A nanobody against protein adenylyltransferase

The target was a protein adenylyltransferase: MKKQQIKTGWPKGNIVITKEEILKTLAKDKPELQKQFKVSKIALFGSYARGDQQAGSDVDILVEVDPSIGLDFVTLAERIERLLGVSVDLVSSRAVKPRAMKFIQPELIYV

The starting nanobody, numbered sequentially like the target, was: QVQLQESGGGLVQAGGSLRLSCAASGIILSKYVVAWYRQTPGKQRERIAIITLNGLPLYVDSVKGRFTISRDDAKNTMYLQMNSLIPEDTAVYYCNLDLAEPGYSEEFWGRGTQVTVSS

All structures were computed, and the effect of each mutation was inferred from the predicted interface rather than measured.

The first design carried Ala100→Leu + Gly103→Thr in the nanobody's CDR3. Ala100 lay against target Arg82, while Gly103 had no lasting contact. The predicted effect was neutral, and the starting sequence remained the template. Leu100 also reached target Glu78 and Arg79, but binder Pro102 lost target Phe37, perhaps offsetting the gain.

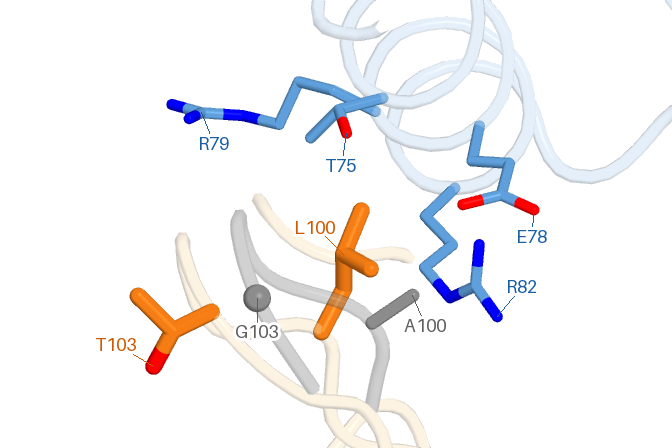
Ala100→Leu + Gly103→Thr near target Glu78, Arg79 and Arg82, with old side chains gray, new ones orange and target residues blue. Here and below, any dashes link polar atoms that lie close in one sampled model; some don't hold up in repeat predictions, and the text doesn't count them.

Val33→Glu changed a CDR1 residue that also rested on target Arg82. It was predicted to destabilize the complex severely. No reliable binding arrangement emerged, so any explanation is tentative, but burying a carboxylate may have cost more than the nearby arginine could repay.

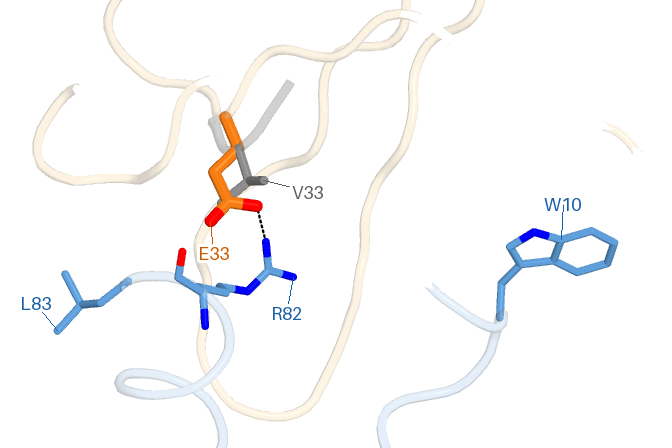
Val33→Glu beside target Trp10, Arg82 and Leu83.

Leu29→Ile altered a CDR1 residue with no persistent target contact. The predicted effect was positive, and this design became the template. Ile29 also stayed off the target, so the contacts did not explain the gain.

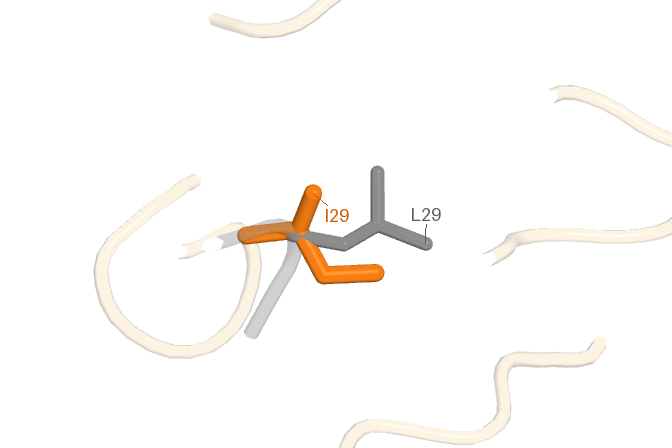
Leu29→Ile, with no target residue close enough to show.

Asp98→Glu lengthened a CDR3 side chain that formed a salt bridge with target Arg82. The design was predicted to bind worse. Glu98 kept that bridge and added one to target Lys7, suggesting that the fit of the shorter acid mattered more than an extra ion pair.

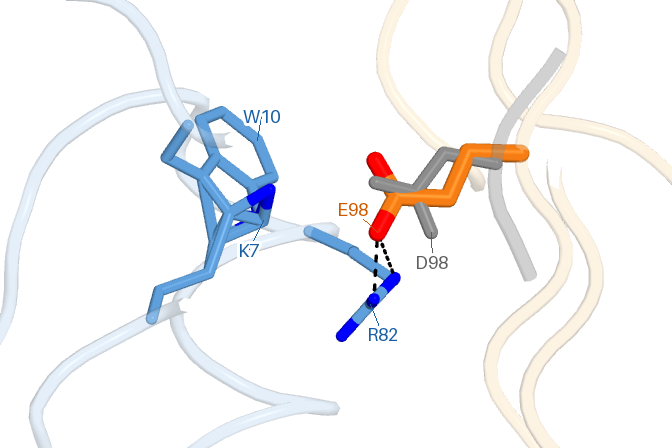
Asp98→Glu with target Lys7, Trp10 and Arg82.

In Ala100→Pro + Tyr104→Ile, the alanine had touched target Glu78 and Arg82, whereas the tyrosine had no regular partner. The predicted effect was negative. Pro100 only grazed Arg82, and binder Ile50 lost target Trp10. Proline may have constrained the loop unfavorably, although the two mutations were not separated.

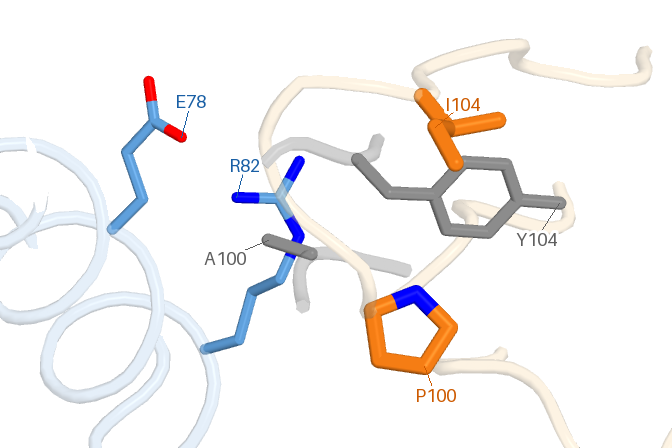
Ala100→Pro + Tyr104→Ile near target Glu78 and Arg82.

Asp98→Asn removed the charge paired with target Arg82 while preserving side-chain size. It was predicted to destabilize the complex. Asn98 touched target Trp10 and hydrogen-bonded to Arg82, but a neutral bond apparently could not replace the salt bridge.

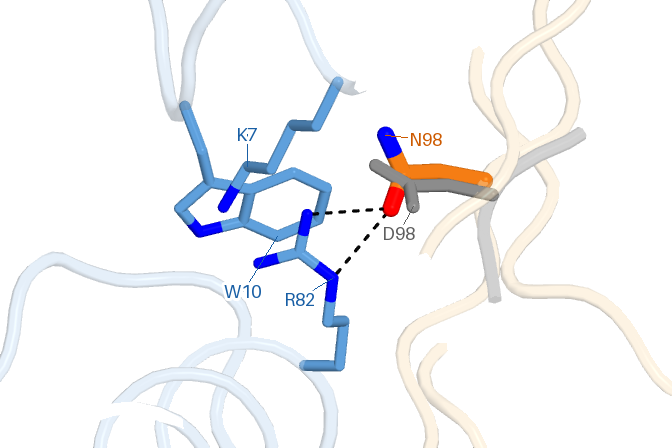
Asp98→Asn with target Lys7, Trp10 and Arg82.

Leu53→Glu + Asp98→Gln changed the same acid together with a CDR2 leucine that lay against target Arg82 and Leu83 and shared a backbone hydrogen bond with Arg82. The design was predicted to bind far worse and could not be placed with confidence. Loss of either the nonpolar contact or the salt bridge could have contributed.

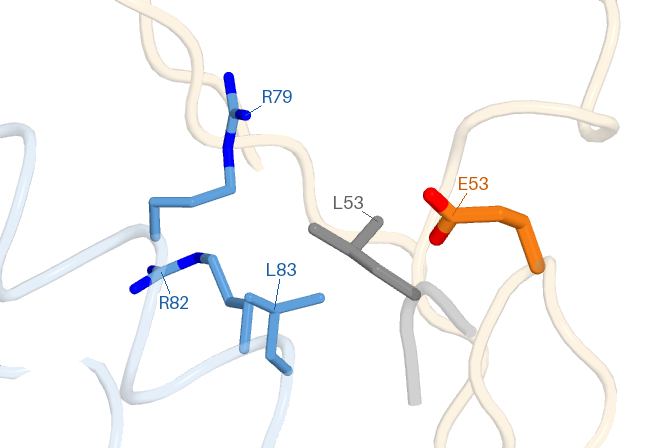
Leu53→Glu, overlaid on the template's pose, near target Arg79, Arg82 and Leu83.

Thr52→Trp + Tyr59→Asp replaced two CDR2 residues, the first touching target Leu83 and the second hydrogen-bonded, backbone to backbone, with target Val16. The predicted effect was strongly negative, and the binding geometry became uncertain. Tryptophan may have crowded the interface, or aspartate may have unsettled the backbone pairing.

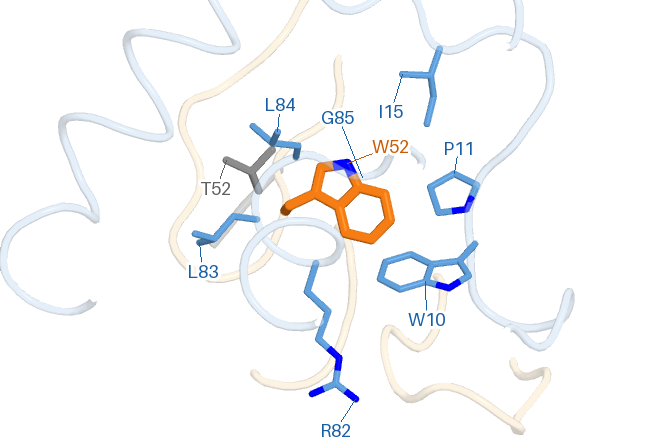
Thr52→Trp among target Trp10, Ile15, Arg82 and Leu83.

Leu53→Tyr put an aromatic ring in place of the leucine adjoining target Arg82 and Leu83. It was predicted to destabilize the complex greatly. Tyr53 kept the backbone bond and touched target Arg79 and Arg82, but no longer Leu83, suggesting that the flat ring fitted less well than branched leucine.

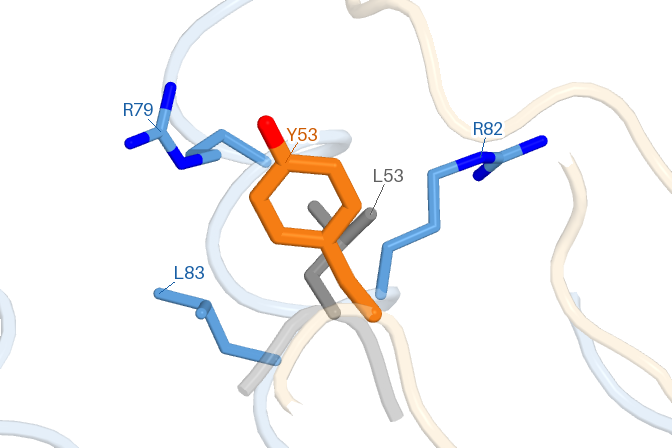
Leu53→Tyr beside target Arg79, Arg82 and Leu83.

Leu56→Ala + Glu107→Phe combined a CDR2 position resting on target Glu21 with a CDR3 position lacking a steady partner. Much worse binding was predicted, with no dependable pose. Trimming the leucine may have removed useful packing, but the phenylalanine could equally have been responsible.

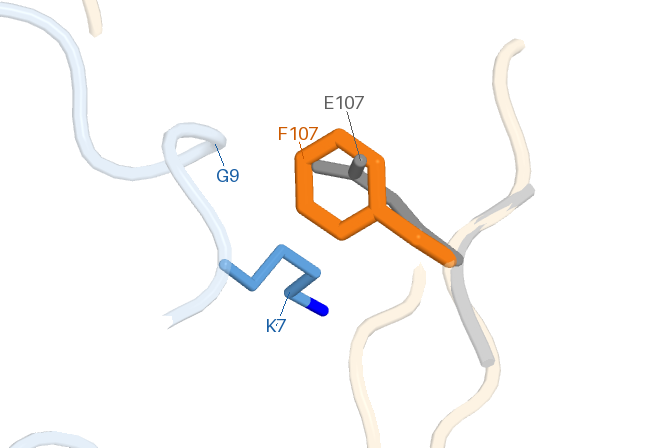
Glu107→Phe, overlaid on the template's pose, near target Lys7 and Gly9.

Leu56→Tyr changed only the leucine next to target Glu21. The predicted effect was sharply negative. The nanobody had no well-defined placement, leaving no contacts to interpret, though the site may have favored a medium-sized aliphatic side chain.

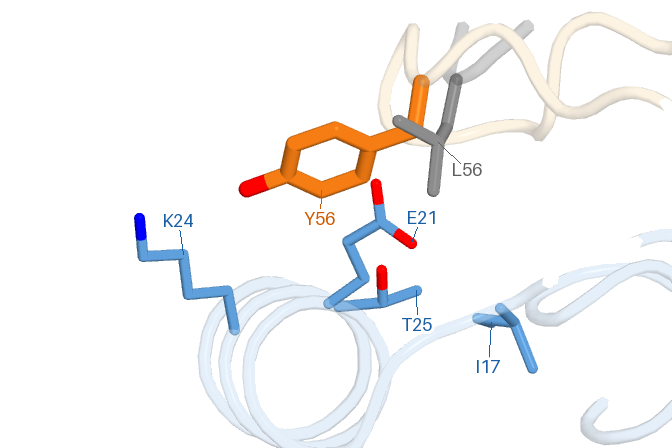
Leu56→Tyr near target Ile17, Glu21, Lys24 and Thr25.

Asn54→Phe enlarged a CDR2 residue that only brushed target Thr25, Lys28, Asp29 and Leu83. This design was predicted to bind far worse. Phe54 made fuller contact with the latter three, while binder Pro102 lost target Thr75. Accommodating the rigid ring may have strained the fit elsewhere.

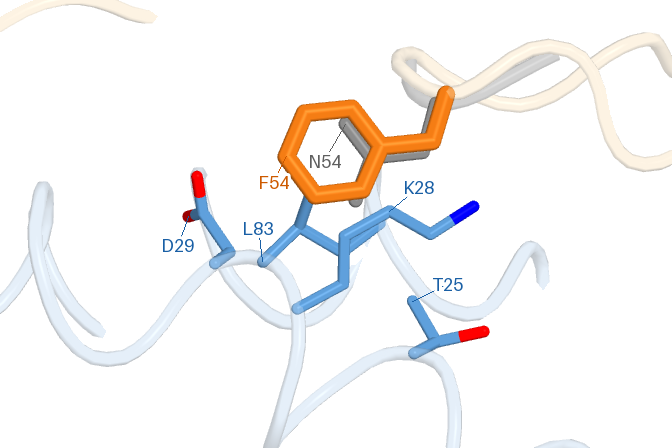
Asn54→Phe with target Thr25, Lys28, Asp29 and Leu83.

Leu99→Tyr replaced a CDR3 residue in marginal contact with target Arg82. Predicted binding was essentially unchanged, and the template was retained. Tyr99 had no consistent target contact, which probably explained the tolerance. Elsewhere, binder Thr52 gained a hydrogen bond to the backbone of target Leu83, and binder Ile50 lost target Trp10.

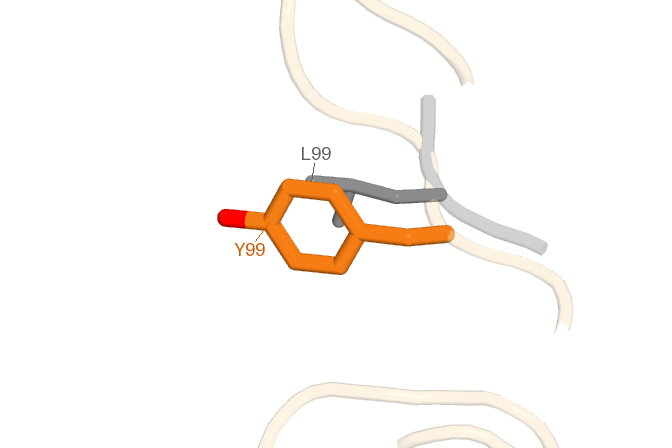
Leu99→Tyr, with no target residue near enough to draw.

Leu58→Ser + Asp98→Thr exchanged a CDR2 leucine lying on target Ile15 and Ile17, and the acid paired with target Arg82. The combination was predicted to destabilize the complex severely and gave no trustworthy pose. Both a hydrophobic contact and a salt bridge were probably forfeited, but their shares of the loss were unknown.

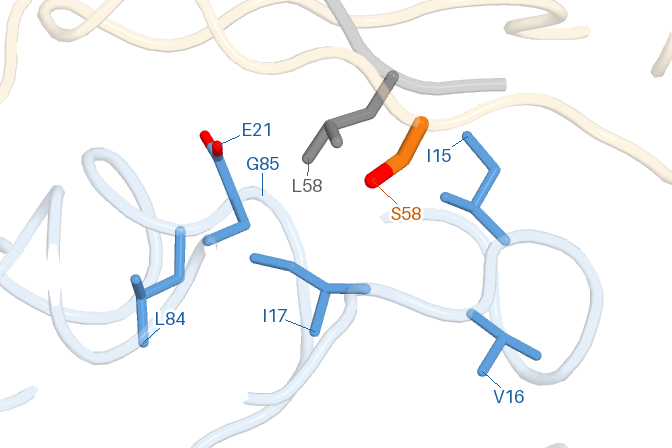
Leu58→Ser near target Ile15, Val16 and Ile17.

Ala100→Tyr + Ser105→Asp changed the alanine against target Glu78 and Arg82, along with a CDR3 serine that had no stable contact. The pair was predicted to stabilize the complex and joined Ile29 in the template. Tyr100 lay against both target residues and hydrogen-bonded to Glu78, while Asp105 formed a salt bridge with Arg82. Either or both may have outweighed the contact lost between binder Pro102 and target Thr75.

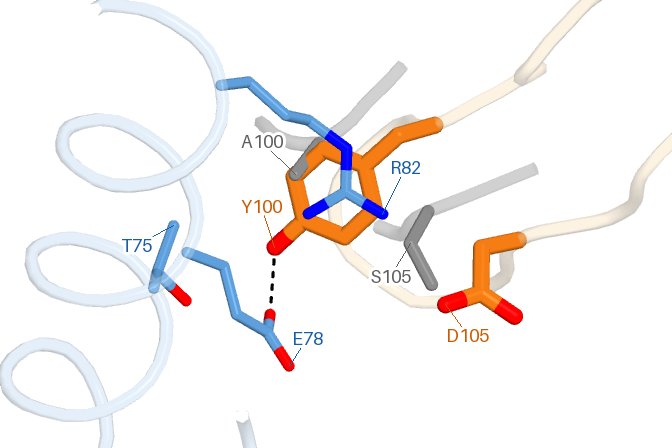
Ala100→Tyr + Ser105→Asp with target Thr75, Glu78 and Arg82.

Tyr100→Lys substituted a positive charge for the ring that had just engaged target Glu78 and Arg82. The predicted effect was negative. Lys100 formed a salt bridge with Glu78, and binder Pro102 regained target Thr75, but the lysine sat close to Arg82, whose bridge to binder Asp105 disappeared. Repulsion between like charges was a plausible cause.

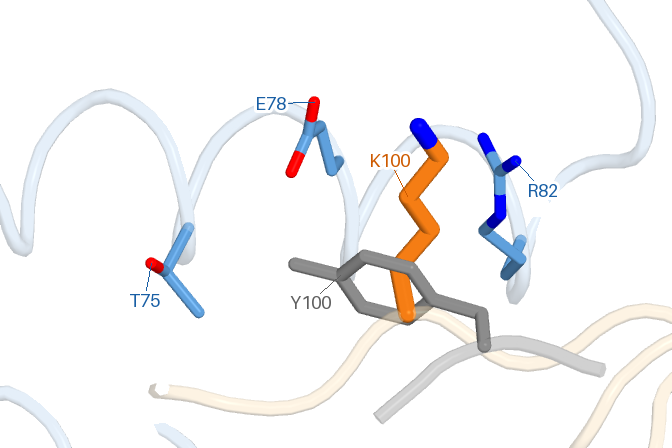
Tyr100→Lys with target Thr75, Glu78 and Arg82.

Asn54→Leu replaced an asparagine that, in the current template, touched target Leu83. The design was predicted to bind better and became the template. Leu54 contacted target Lys28, Asp29 and Leu83, just as phenylalanine had in the earlier template. The opposite outcomes suggested that the smaller, more flexible leucine supplied nonpolar contact without crowding.

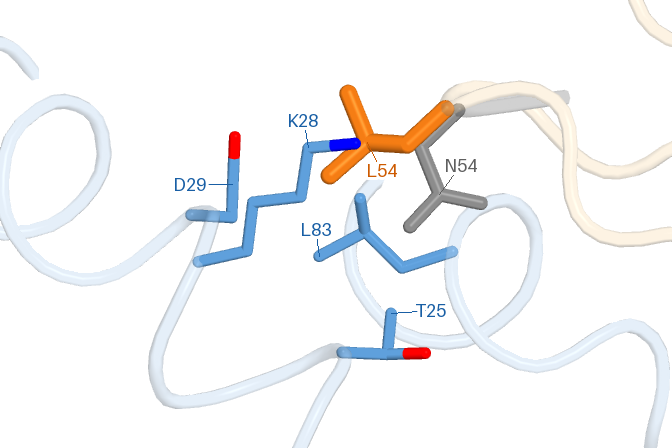
Asn54→Leu with target Thr25, Lys28, Asp29 and Leu83.

Asp98→Met put a nonpolar chain in place of the acid that touched target Trp10 and bridged to target Arg82. The predicted effect was strongly negative. Met98 scarcely reached Arg82, although binder Leu56 regained contact with target Glu21. Losing the ion pair without any polar substitute was the likely reason.

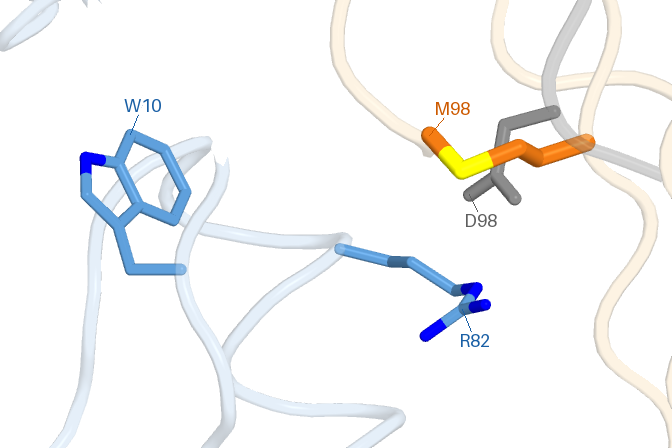
Asp98→Met beside target Trp10 and Arg82.

The best design carried Leu29→Ile + Asn54→Leu + Ala100→Tyr + Ser105→Asp. It had a confidently modelled interface and was predicted to bind far better than the starting nanobody. Its sequence was: QVQLQESGGGLVQAGGSLRLSCAASGIIISKYVVAWYRQTPGKQRERIAIITLLGLPLYVDSVKGRFTISRDDAKNTMYLQMNSLIPEDTAVYYCNLDLYEPGYDEEFWGRGTQVTVSS

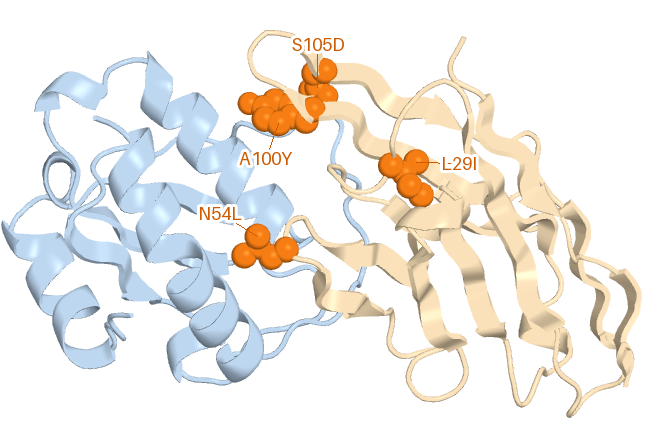
The final complex, with the target pale blue, the nanobody pale orange and the mutated side chains as orange spheres.

The predictions favored a binder that surrounded target Arg82 with well-placed acids and nonpolar surface. Binder position 98 called for aspartate, since a longer acid, an amide and methionine all fared worse. Val33 and Leu53 flanked the arginine, and Tyr100 and Asp105, favored as a pair, added a hydrogen bond to target Glu78 and another salt bridge to Arg82.

In CDR2, the predictions favored leucine at 53 and 54 against target Leu83, and retention of Leu56. The best design also kept Leu58 on target Ile15 and Ile17, and the hydrogen bonds from Thr52 and Tyr59 to the target backbone, although none of these was mutated alone. Binder Tyr37, Arg47, Ile50 and Val60, never varied, covered the target loop from Trp10 to Ile15, and Ile29 was preferred without touching the target. The changes to avoid, by these predictions, were aromatic rings at binder positions 53, 54 and 56, an acid at 33, a positive charge at 100, and replacement of Asp98.